Designing an antibody Fv against a DNA-binding protein

Target, a DNA-binding protein: MTVNRKELARRIAHTGGYNIGDVERILEIYEDVVVTALLSGEEIKHGKLHKIILQELPVKKAFDGLNKKYFVREAKRVPKYKPLTRITDIELPAKEE

Starting Fv, with heavy (HC) and light (LC) chains each numbered sequentially: VH: QVQLQQSGAELVKPGASVKLSCKASGYTFIMYGIYWVKQRPGQGLEWIGEIGILFDIKNFNEKFKSKATLTVDKSSSTAYMQLSSLTSEDSAVYYCTRVGGEDYWGQGTLVTVSA VL: DIQMTQSPASLSVSVGETVTITCRASENINGYLAWYQQKQGKSPQLLVYAADNLADGVPSRFSGSGSGTQYSLKINSLQSEDFGSYYCQHEYRFPPTFGGGTKLEIK

A model of the two together, with the target as the first chain:
């Protein structure tokens, strides 16, 4: 079973006694809030599950094959996921045959 | 091997109360909800109410709000439903159900209200 | 409360036929719809969750579909073990009400 946003909302709602519709709306807002924070140059730390950092990519000389010229790709920052202890501590037994 | 083991059949008189039990095993009890369902012969399924165990939050179908009381004993992983002021309309099979992952249903408890 | 209108109430069909059961919600339930099968004298069992996802161990001849207020359960090539009652249930908000049920009988 793959746990998607709808199933996460269902599980959170039943664990806490909340309306599923409200929880799904909150999770949708969470997605937008995270993206907006990253676009503002901020990083995310979600408890002990994970963080999202902004990784520097340096200035790079690159080749444009279409125009047969070198160009300079500007430095930029890209998001990168980093797992934290609640994830890195997970060990499961091997799958049964 | 999730299991929900419900208490045995009840034969009760009108006006009395009955307390049904639902013992859970094979999973982390507080991380799931338990709800209760009524099924009369020849009728469909009626949702009675649910308890979100972690924070002890209860939600009821308005039809059953004054009829049913939901509690849990976390130490024994057991959920309870008490039905009060019984009438013949309360004669039914009652199921407990674990929700918030794969659903698991108890085997049902028959309640018969008879003078 | 959100009312679930399920149809038909009963069907008489033969093994090998294809059947479709429908469920209409009085409000948008955003795909939070489950289908249950109940055999005579047994507890209900989950067939489909979130409108179109098969529960573990459910044969692929079962499928769910729908969105908004309109949902369907389809059973292709009906088998003898498929006879019984079927219920939809929304889980969008409290109370998560059931449809009236569909009794599927041997013709």
């Amino acid at each position: 079973m793959t746990v998607n946003r709808k199933e996460l909302a269902r599980r959170i709602a039943h664990t806490g006694g909340y309306n599923i519709g409200d929880v799904e709306r909150i999770l949708e807002i969470y997605e937008d809030v995270v993206v907006t924070a990253l676009l503002s140059g901020e990083e995310i730390k979600h408890g002990k599950l994970h963080k999202i950092i902004l990784q520097e990519l340096p200035v790079k000389k690159a080749f444009d094959g279409l125009n047969k010229k070198y160009f300079v790709r500007e430095a930029k920052r890209v998001p990168k996921y980093k797992p934290l202890t609640r994830i890195t501590d997970i060990e499961l037994p091997a799958k049964e045959e | 091997q999730v299991q929900l083991q419900q208490s045995g059949a009840e034969l009760v008189k009108p006006g009395a109360s009955v307390k049904l039990s639902c013992k859970a095993s094979g999973y982390t009890f507080i991380m799931y909800g338990i709800y209760w369902v009524k099924q009369r012969p020849g009728q469909g399924l009626e949702w009675i109410g649910e308890i979100g165990i972690l924070f002890d939050i209860k939600n009821f179908n308005e039809k059953f709000k004054s009829k049913a009381t939901l509690t849990v004993d976390k130490s024994s992983s057991t959920a309870y439903m008490q039905l009060s002021s019984l009438t013949s309309e309360d004669s039914a099979v009652y199921y407990c159900t674990r929700v918030g992952g794969e659903d698991y249903w108890g085997q049902g408890t028959l309640v018969t209200v008879s003078a | 409360d959100i009312q679930m209108t399920q149809s038909p109430a009963s069907l008489s069909v033969s093994v090998g036929e294809t059947v479709t059961i429908t469920c209409r919600a009085s409000e948008n339930i955003n795909g939070y719809l489950a289908w249950y099968q109940q055999k005579q004298g047994k507890s209900p069992q989950l067939l489909v969750y979130a409108a179109d996802n098969l529960a573990d161990g459910v044969p692929s001849r079962f499928s769910g579909s729908g969105s908004g207020t309109q949902y369907s359960l389809k059973i292709n090539s009906l088998q003898s073990e498929d006879f019984g009652s079927y219920y939809c249930q929304h889980e969008y908000r409290f109370p998560p009400t059931f449809g009236g049920g569909t009794k599927l009988e041997i013709k």

All structures and binding effects described here are computed predictions, and none has been measured.

Trial 1. Changing HC Phe55 to His, HC Gly101 to Tyr and LC Asn30 to Glu is predicted to make little net difference. HC His55 gives up packing on target Gly16, while HC Tyr101 trades a backbone hydrogen bond to target Arg10 for packing on Arg11. LC Glu30 gains a salt bridge to target Arg25 but sits near the like charge of Glu24. The links from HC Glu50 to target His14 and HC Asp103 to Arg10 disappear. Gains and losses may cancel, and the starting sequence remains the working design.

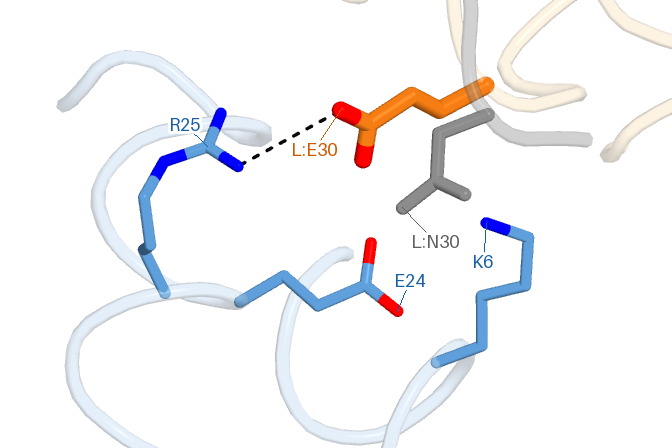
LC Asn30 to Glu beside target Lys6, Glu24 and Arg25, with the old side chain gray, the new one orange and the target's residues blue. In every panel, a dashed line is a polar contact in that particular model; the discussion ignores those that don't recur across predictions.

Trial 2. LC Tyr32 to His, in CDR-L1, is predicted to be tolerated, with no gain worth keeping. The smaller ring no longer packs on target Glu24 but still hydrogen-bonds to it and rests against Lys6 and Ile20. Either polar aromatic ring seems able to do this job.

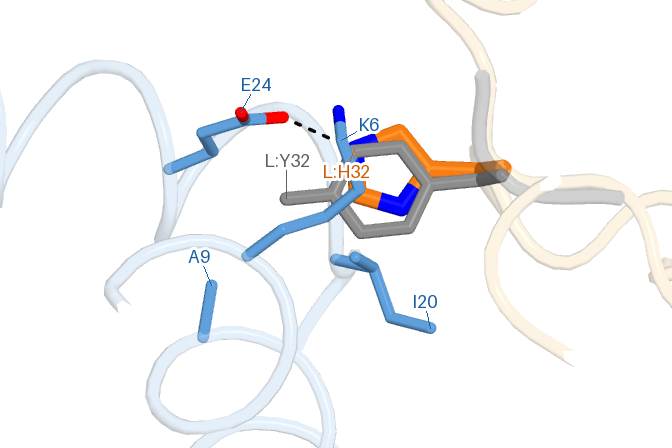
LC Tyr32 to His with target Lys6, Ala9, Ile20 and Glu24.

Trial 3. HC Gly101 to Asn, in CDR-H3, is expected to hurt and is dropped. The glycine backbone hydrogen-bonds to target Arg10, but the variant cannot be placed reliably on the target, so its contacts offer no explanation.

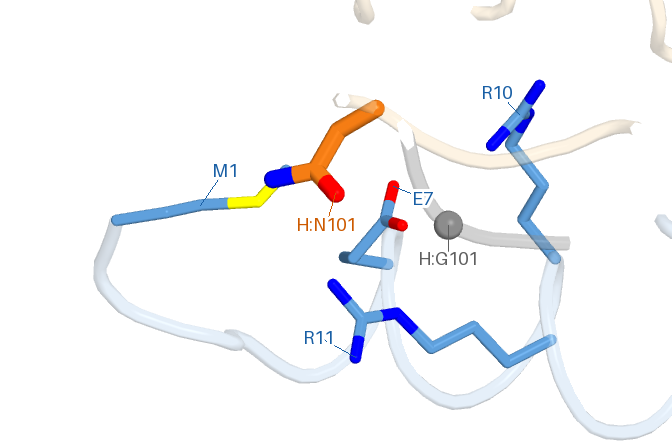
HC Gly101 to Asn, laid onto the earlier design's pose, with target Met1, Glu7, Arg10 and Arg11.

Trial 4. For LC Glu91 to Gln, in CDR-L3, the predicted effect is damaging. The glutamate forms a salt bridge with target Arg10 and a hydrogen bond with His14. Glutamine has nearly the same shape but no charge, which suggests that the charge matters, although the variant yields no dependable model to check this against. Glutamate stays.

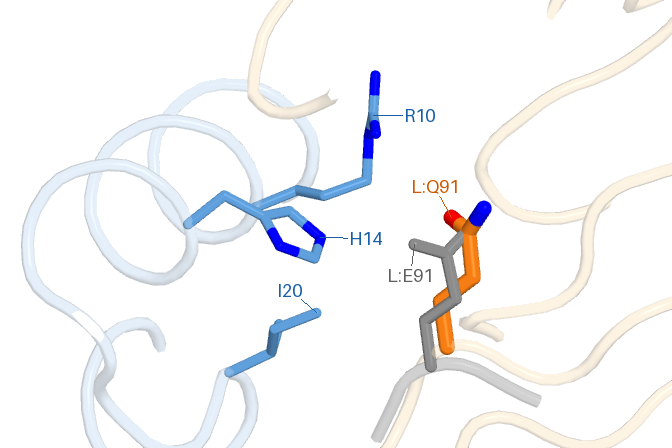
LC Glu91 to Gln with target Arg10, His14 and Ile20.

Trial 5. HC Leu54 to Tyr, in CDR-H2, is expected to help a great deal. Both side chains pack on target Thr15, near the end of a helix, but now the backbones of HC Tyr54 and HC Ile53 also hydrogen-bond to the Thr15 backbone. Carbonyls at a helix end often lack partners, and the ring may seat the loop where it can supply them. This becomes the working design.

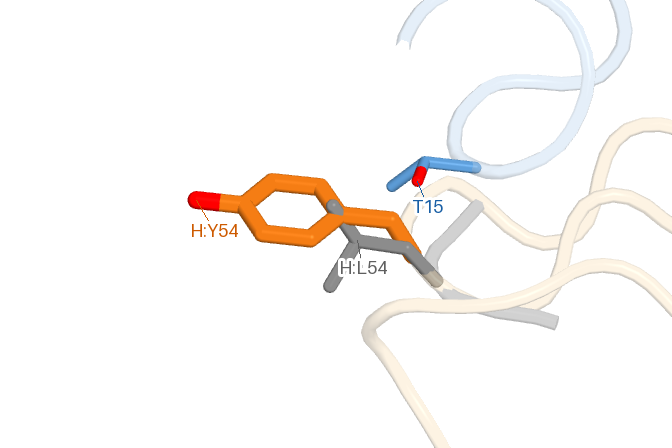
HC Leu54 to Tyr with target Thr15.

Trial 6. Changing HC Gly100 to Tyr is predicted to be damaging. Where glycine only grazes the target helix, tyrosine packs on Arg11 and His14 and hydrogen-bonds to Thr15. However, HC Gly101 and HC Asp103 lose their bonds to target Arg10, HC Val99 gains just one in return, and HC Ile53 lets go of Thr15. The ring probably disturbs its neighbours in CDR-H3, and it is not kept.

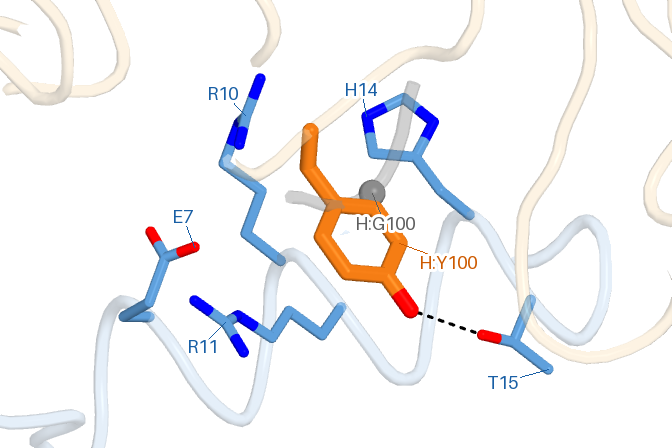
HC Gly100 to Tyr with target Glu7, Arg10, Arg11, His14 and Thr15.

Trial 7. Together, HC Gly33 to Glu and HC Ile57 to Leu are expected to hurt. HC Glu33 keeps its backbone bond to target His14 and adds side-chain contacts there, while HC Glu50 loses its own bond to that histidine. HC Leu57 holds target Tyr18 but leaves Gly17. Despite some new packing elsewhere, the backbone bonds from HC Ile53 and HC Tyr54 to target Thr15 both break, a plausible cost that cannot be assigned to either change. Neither is retained.

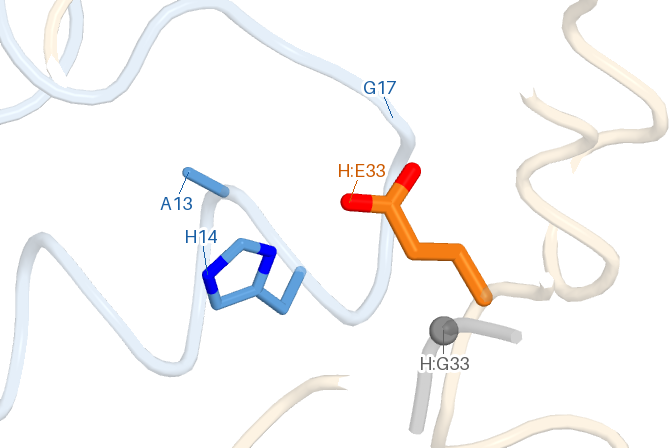
HC Gly33 to Glu with target Ala13, His14 and Gly17.

Trial 8. HC Asn59 to Lys with LC Tyr32 to Asn is predicted to be damaging, so the working design stands. The lysine loses the hydrogen bond to the backbone of target Gly17. LC Asn32 still bonds to target Glu24 but gives up the ring's packing on Lys6, Ile20 and Glu24, along with a bond to the Lys6 backbone. LC Glu91 also releases target His14. Both sites lose contacts, and either could be responsible.

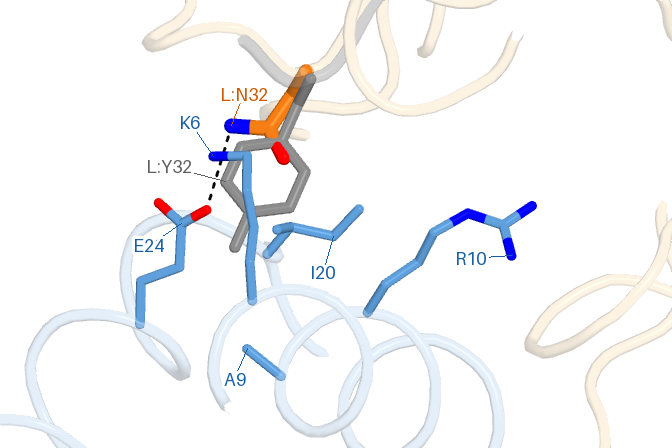
LC Tyr32 to Asn with target Lys6, Ala9, Arg10, Ile20 and Glu24.

Trial 9. Changing HC Glu50 to Leu, in CDR-H2, is expected to hurt. Leucine packs on target Gly17 but cannot replace the hydrogen bond to His14, which instead finds the HC Gly100 backbone. HC Ile53 loses its bond to target Thr15, and LC Arg93 and LC Phe94 each lose a contact with Asn19. The glutamate, which stays, may help position both chains on the target.

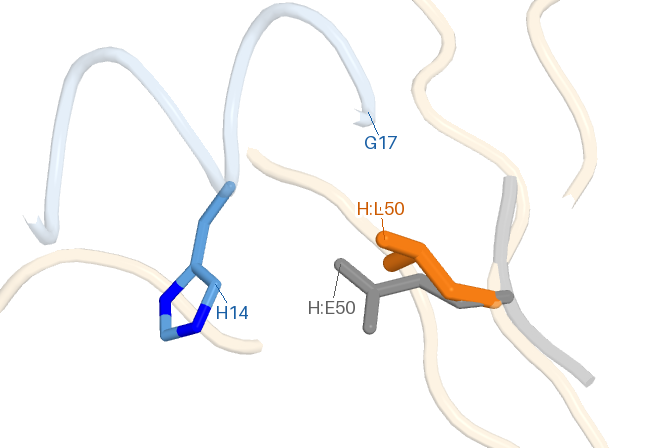
HC Glu50 to Leu with target His14 and Gly17.

Trial 10. The combination of HC Tyr32 to Ser, HC Gly100 to Glu and LC Phe94 to Tyr is predicted to be damaging and is set aside. HC position 32 stays at the margin, and HC Glu100 gains a salt bridge to target Arg11. LC Tyr94 still covers the target loop from Gly17 to Asn19 but loses the backbone bond to Asn19, and HC Gly33 loses its bond to target His14. The new charge pair apparently does not make up for these losses.

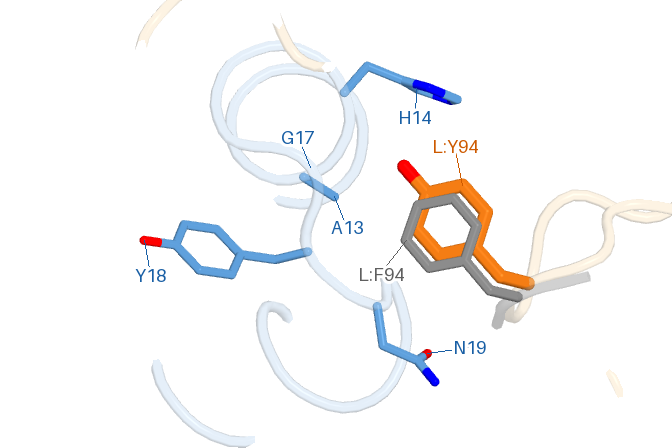
LC Phe94 to Tyr with target His14, Gly17, Tyr18 and Asn19.

Trial 11. HC Ile30 to Phe, HC Tyr32 to Arg and LC Tyr32 to Asp are together expected to hurt badly, and all are discarded. No reliable binding mode emerges. The two HC positions only brush the target around Thr15, whereas the LC change removes a well-packed ring and would put a negative charge beside target Glu24. That makes it a natural suspect, though it is not tested alone.

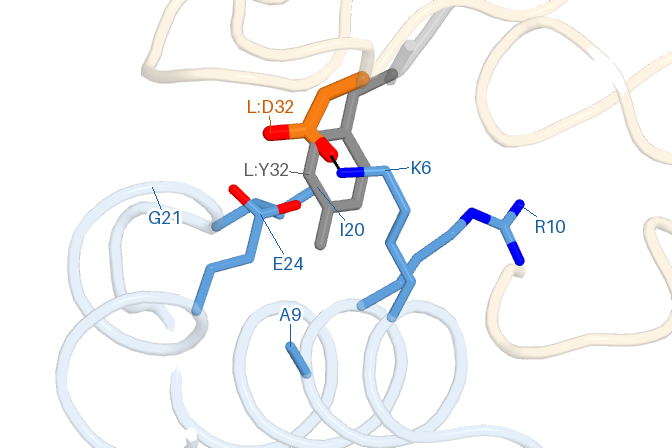
LC Tyr32 to Asp with target Lys6, Arg10, Ile20 and Glu24.

Trial 12. HC Ile57 to Met, in CDR-H2, is predicted to be tolerated. The flexible chain keeps the packing on target Gly17 and Tyr18 and extends it to Gly16, while HC Ile53 loses its backbone bond to Thr15. The exchange appears about even, and the working design keeps isoleucine.

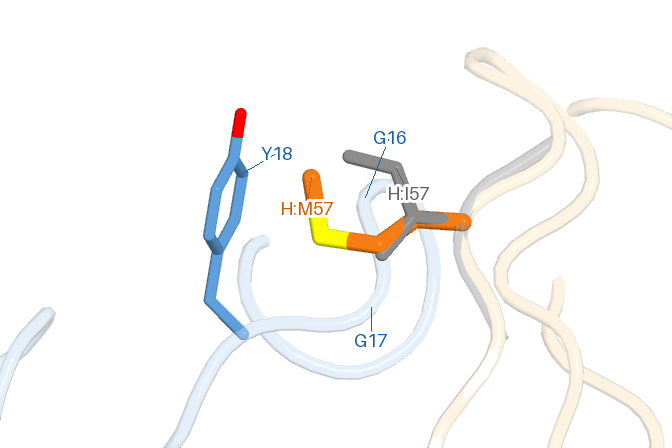
HC Ile57 to Met with target Gly16, Gly17 and Tyr18.

Trial 13. Changing HC Ile57 to Arg and LC Arg93 to Tyr is predicted to be advantageous. HC Arg57 packs on target Gly16 and Tyr18 and hydrogen-bonds to the backbones of Gly16 and Gly17, a good use of a long donor beside exposed main chain. LC Tyr93 keeps the packing on target Asn19, adds Gly21 and hydrogen-bonds to Asp22 at the start of the next helix. Either or both may bring the gain, and both enter the working design.

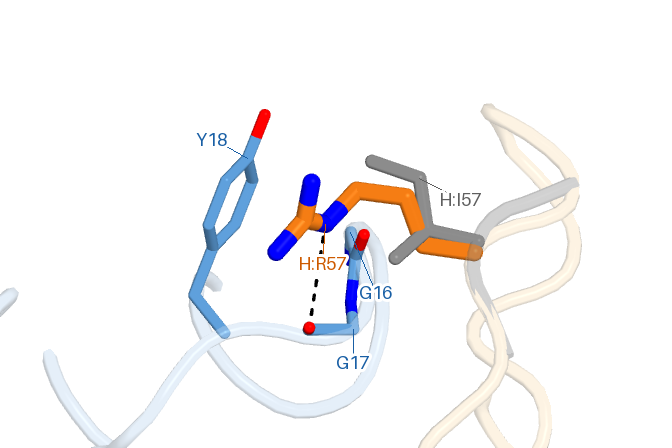
HC Ile57 to Arg with target Gly16, Gly17 and Tyr18.

Trial 14. On this background, HC Gly101 to Asn is expected to hurt. The asparagine only skims target Met1, Arg10 and Arg11. The backbone bond to Arg10 passes to HC Gly100, and HC Ile53 loses its bond to target Thr15. The loop seems to shift with no useful new contact, so glycine remains.

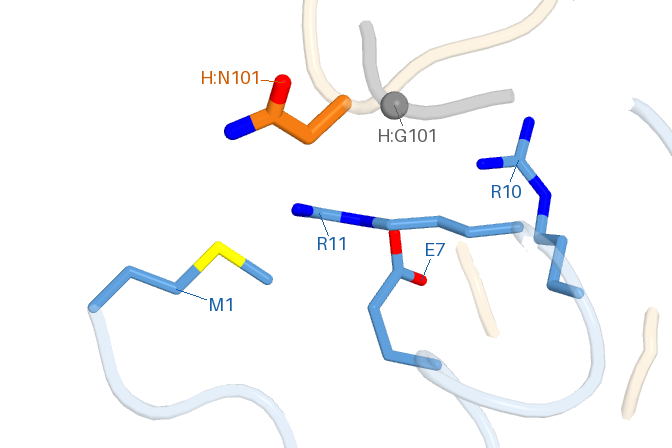
HC Gly101 to Asn with target Met1, Glu7, Arg10 and Arg11.

Trial 15. HC Tyr32 to Phe, HC Lys58 to Ala and LC Pro96 to Ala are expected to help as a group, and all join the working design. HC position 32 remains only lightly in touch with target His14 and Thr15, and the other two make no lasting contact before or after. Elsewhere, LC Glu91 gains packing on target Arg10 and LC Tyr92 on Ile20, while HC Arg57 swaps its bond to Gly16 for packing on Gly17. The benefit may be indirect, and the contacts do not identify its source.

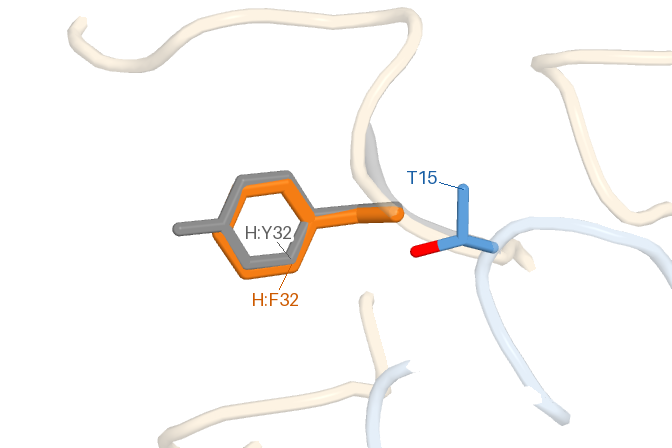
HC Tyr32 to Phe with target Thr15.

Trial 16. Changing HC Ile30 to Thr, HC Gly101 to Asn and LC Ile29 to Val is predicted to be tolerated, leaving the working design as it is. HC Thr30 remains peripheral, and LC Val29 stays off the target. This time HC Asn101 preserves the backbone bond to target Arg10 and adds a hydrogen bond to Arg11. Its effect may therefore depend on the surrounding sequence, or be offset by the other changes.

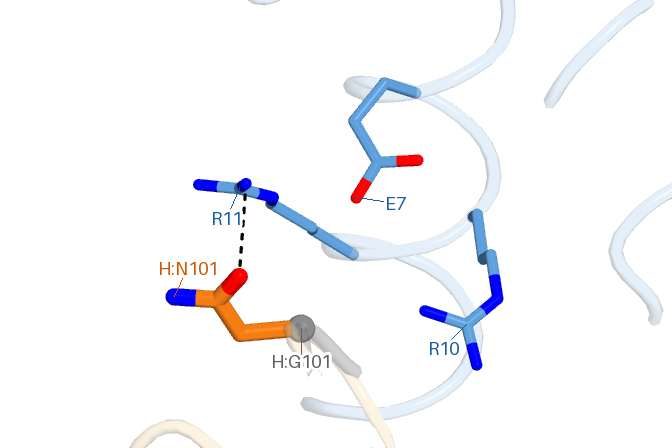
HC Gly101 to Asn with target Glu7, Arg10 and Arg11.

Trial 17. For HC Ile53 to Glu, HC Phe55 to Arg and HC Asp103 to Glu, the predicted result is severely damaging. HC Glu103 maintains the salt bridge to target Arg10, but HC Glu53 loses the backbone bond to Thr15, and HC Arg55 replaces packing on Tyr18 with a hydrogen bond. HC Met31 loses packing on target Thr15, HC Gly33 its bond to His14, and LC Tyr92 its bond to Glu24. Two new charges in CDR-H2 may unsettle the fit, though no change is isolated. None is kept.

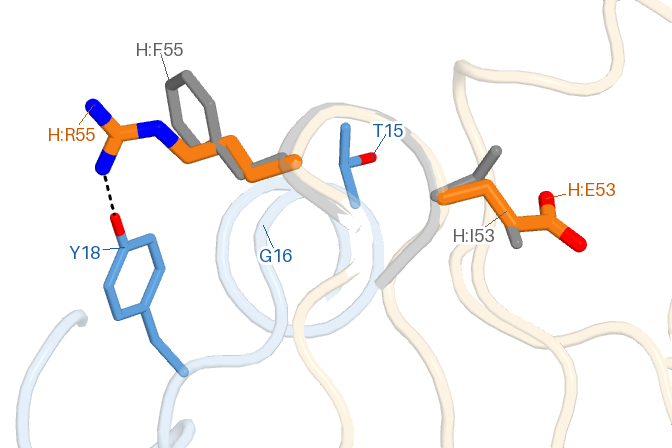
HC Phe55 to Arg and HC Ile53 to Glu with target Thr15, Gly16 and Tyr18.

The best design is the one from trial 15, predicted to bind far better than the start, with a confidently modelled interface. It carries HC Phe32, Tyr54, Arg57 and Ala58, and LC Tyr93 and Ala96.

Final sequence: VH: QVQLQQSGAELVKPGASVKLSCKASGYTFIMFGIYWVKQRPGQGLEWIGEIGIYFDRANFNEKFKSKATLTVDKSSSTAYMQLSSLTSEDSAVYYCTRVGGEDYWGQGTLVTVSA VL: DIQMTQSPASLSVSVGETVTITCRASENINGYLAWYQQKQGKSPQLLVYAADNLADGVPSRFSGSGSGTQYSLKINSLQSEDFGSYYCQHEYYFPATFGGGTKLEIK

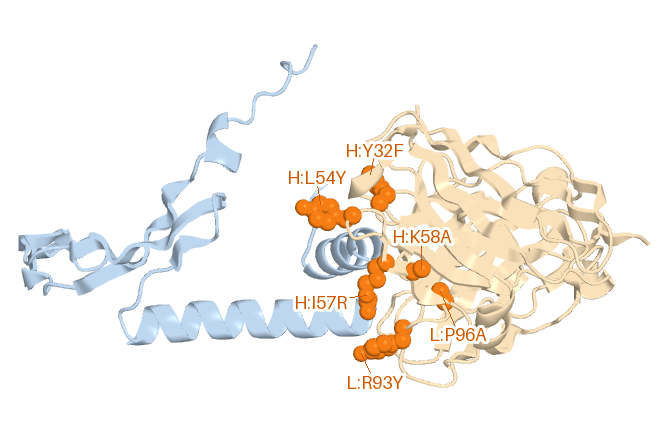
The final complex, with the target pale blue, the Fv pale orange and the side chains that differ from the start as orange spheres.

The predictions favor a binder that grips the target's helix end and the following loop through the main chain. HC Met31, Gly33, Ile53 and Tyr54 use their backbones to bond to target His14 and Thr15, with tyrosine at HC 54 the one gain traced to a single change. The loop suits hydrogen-bond donors at HC 57 and 59 and aromatic rings at HC 55 and LC 93 and 94. On either side, the models favor acids at LC 91 and HC 103 for target Arg10, glutamates at HC 50 and LC 91 for His14, LC Tyr92 against Ile20 and Gly21, and a polar ring at LC 32 between Lys6, Ile20 and Glu24.

They argue against neutralizing LC Glu91 or making HC Glu50 hydrophobic, and give no reason to replace the glycines at HC 100 and 101. Less certainly, since these changes come in groups, they discourage small side chains at LC 32 and new charges at HC 33, 53 and 55. Here an added contact tends to be a poor predicted trade when it costs several existing bonds.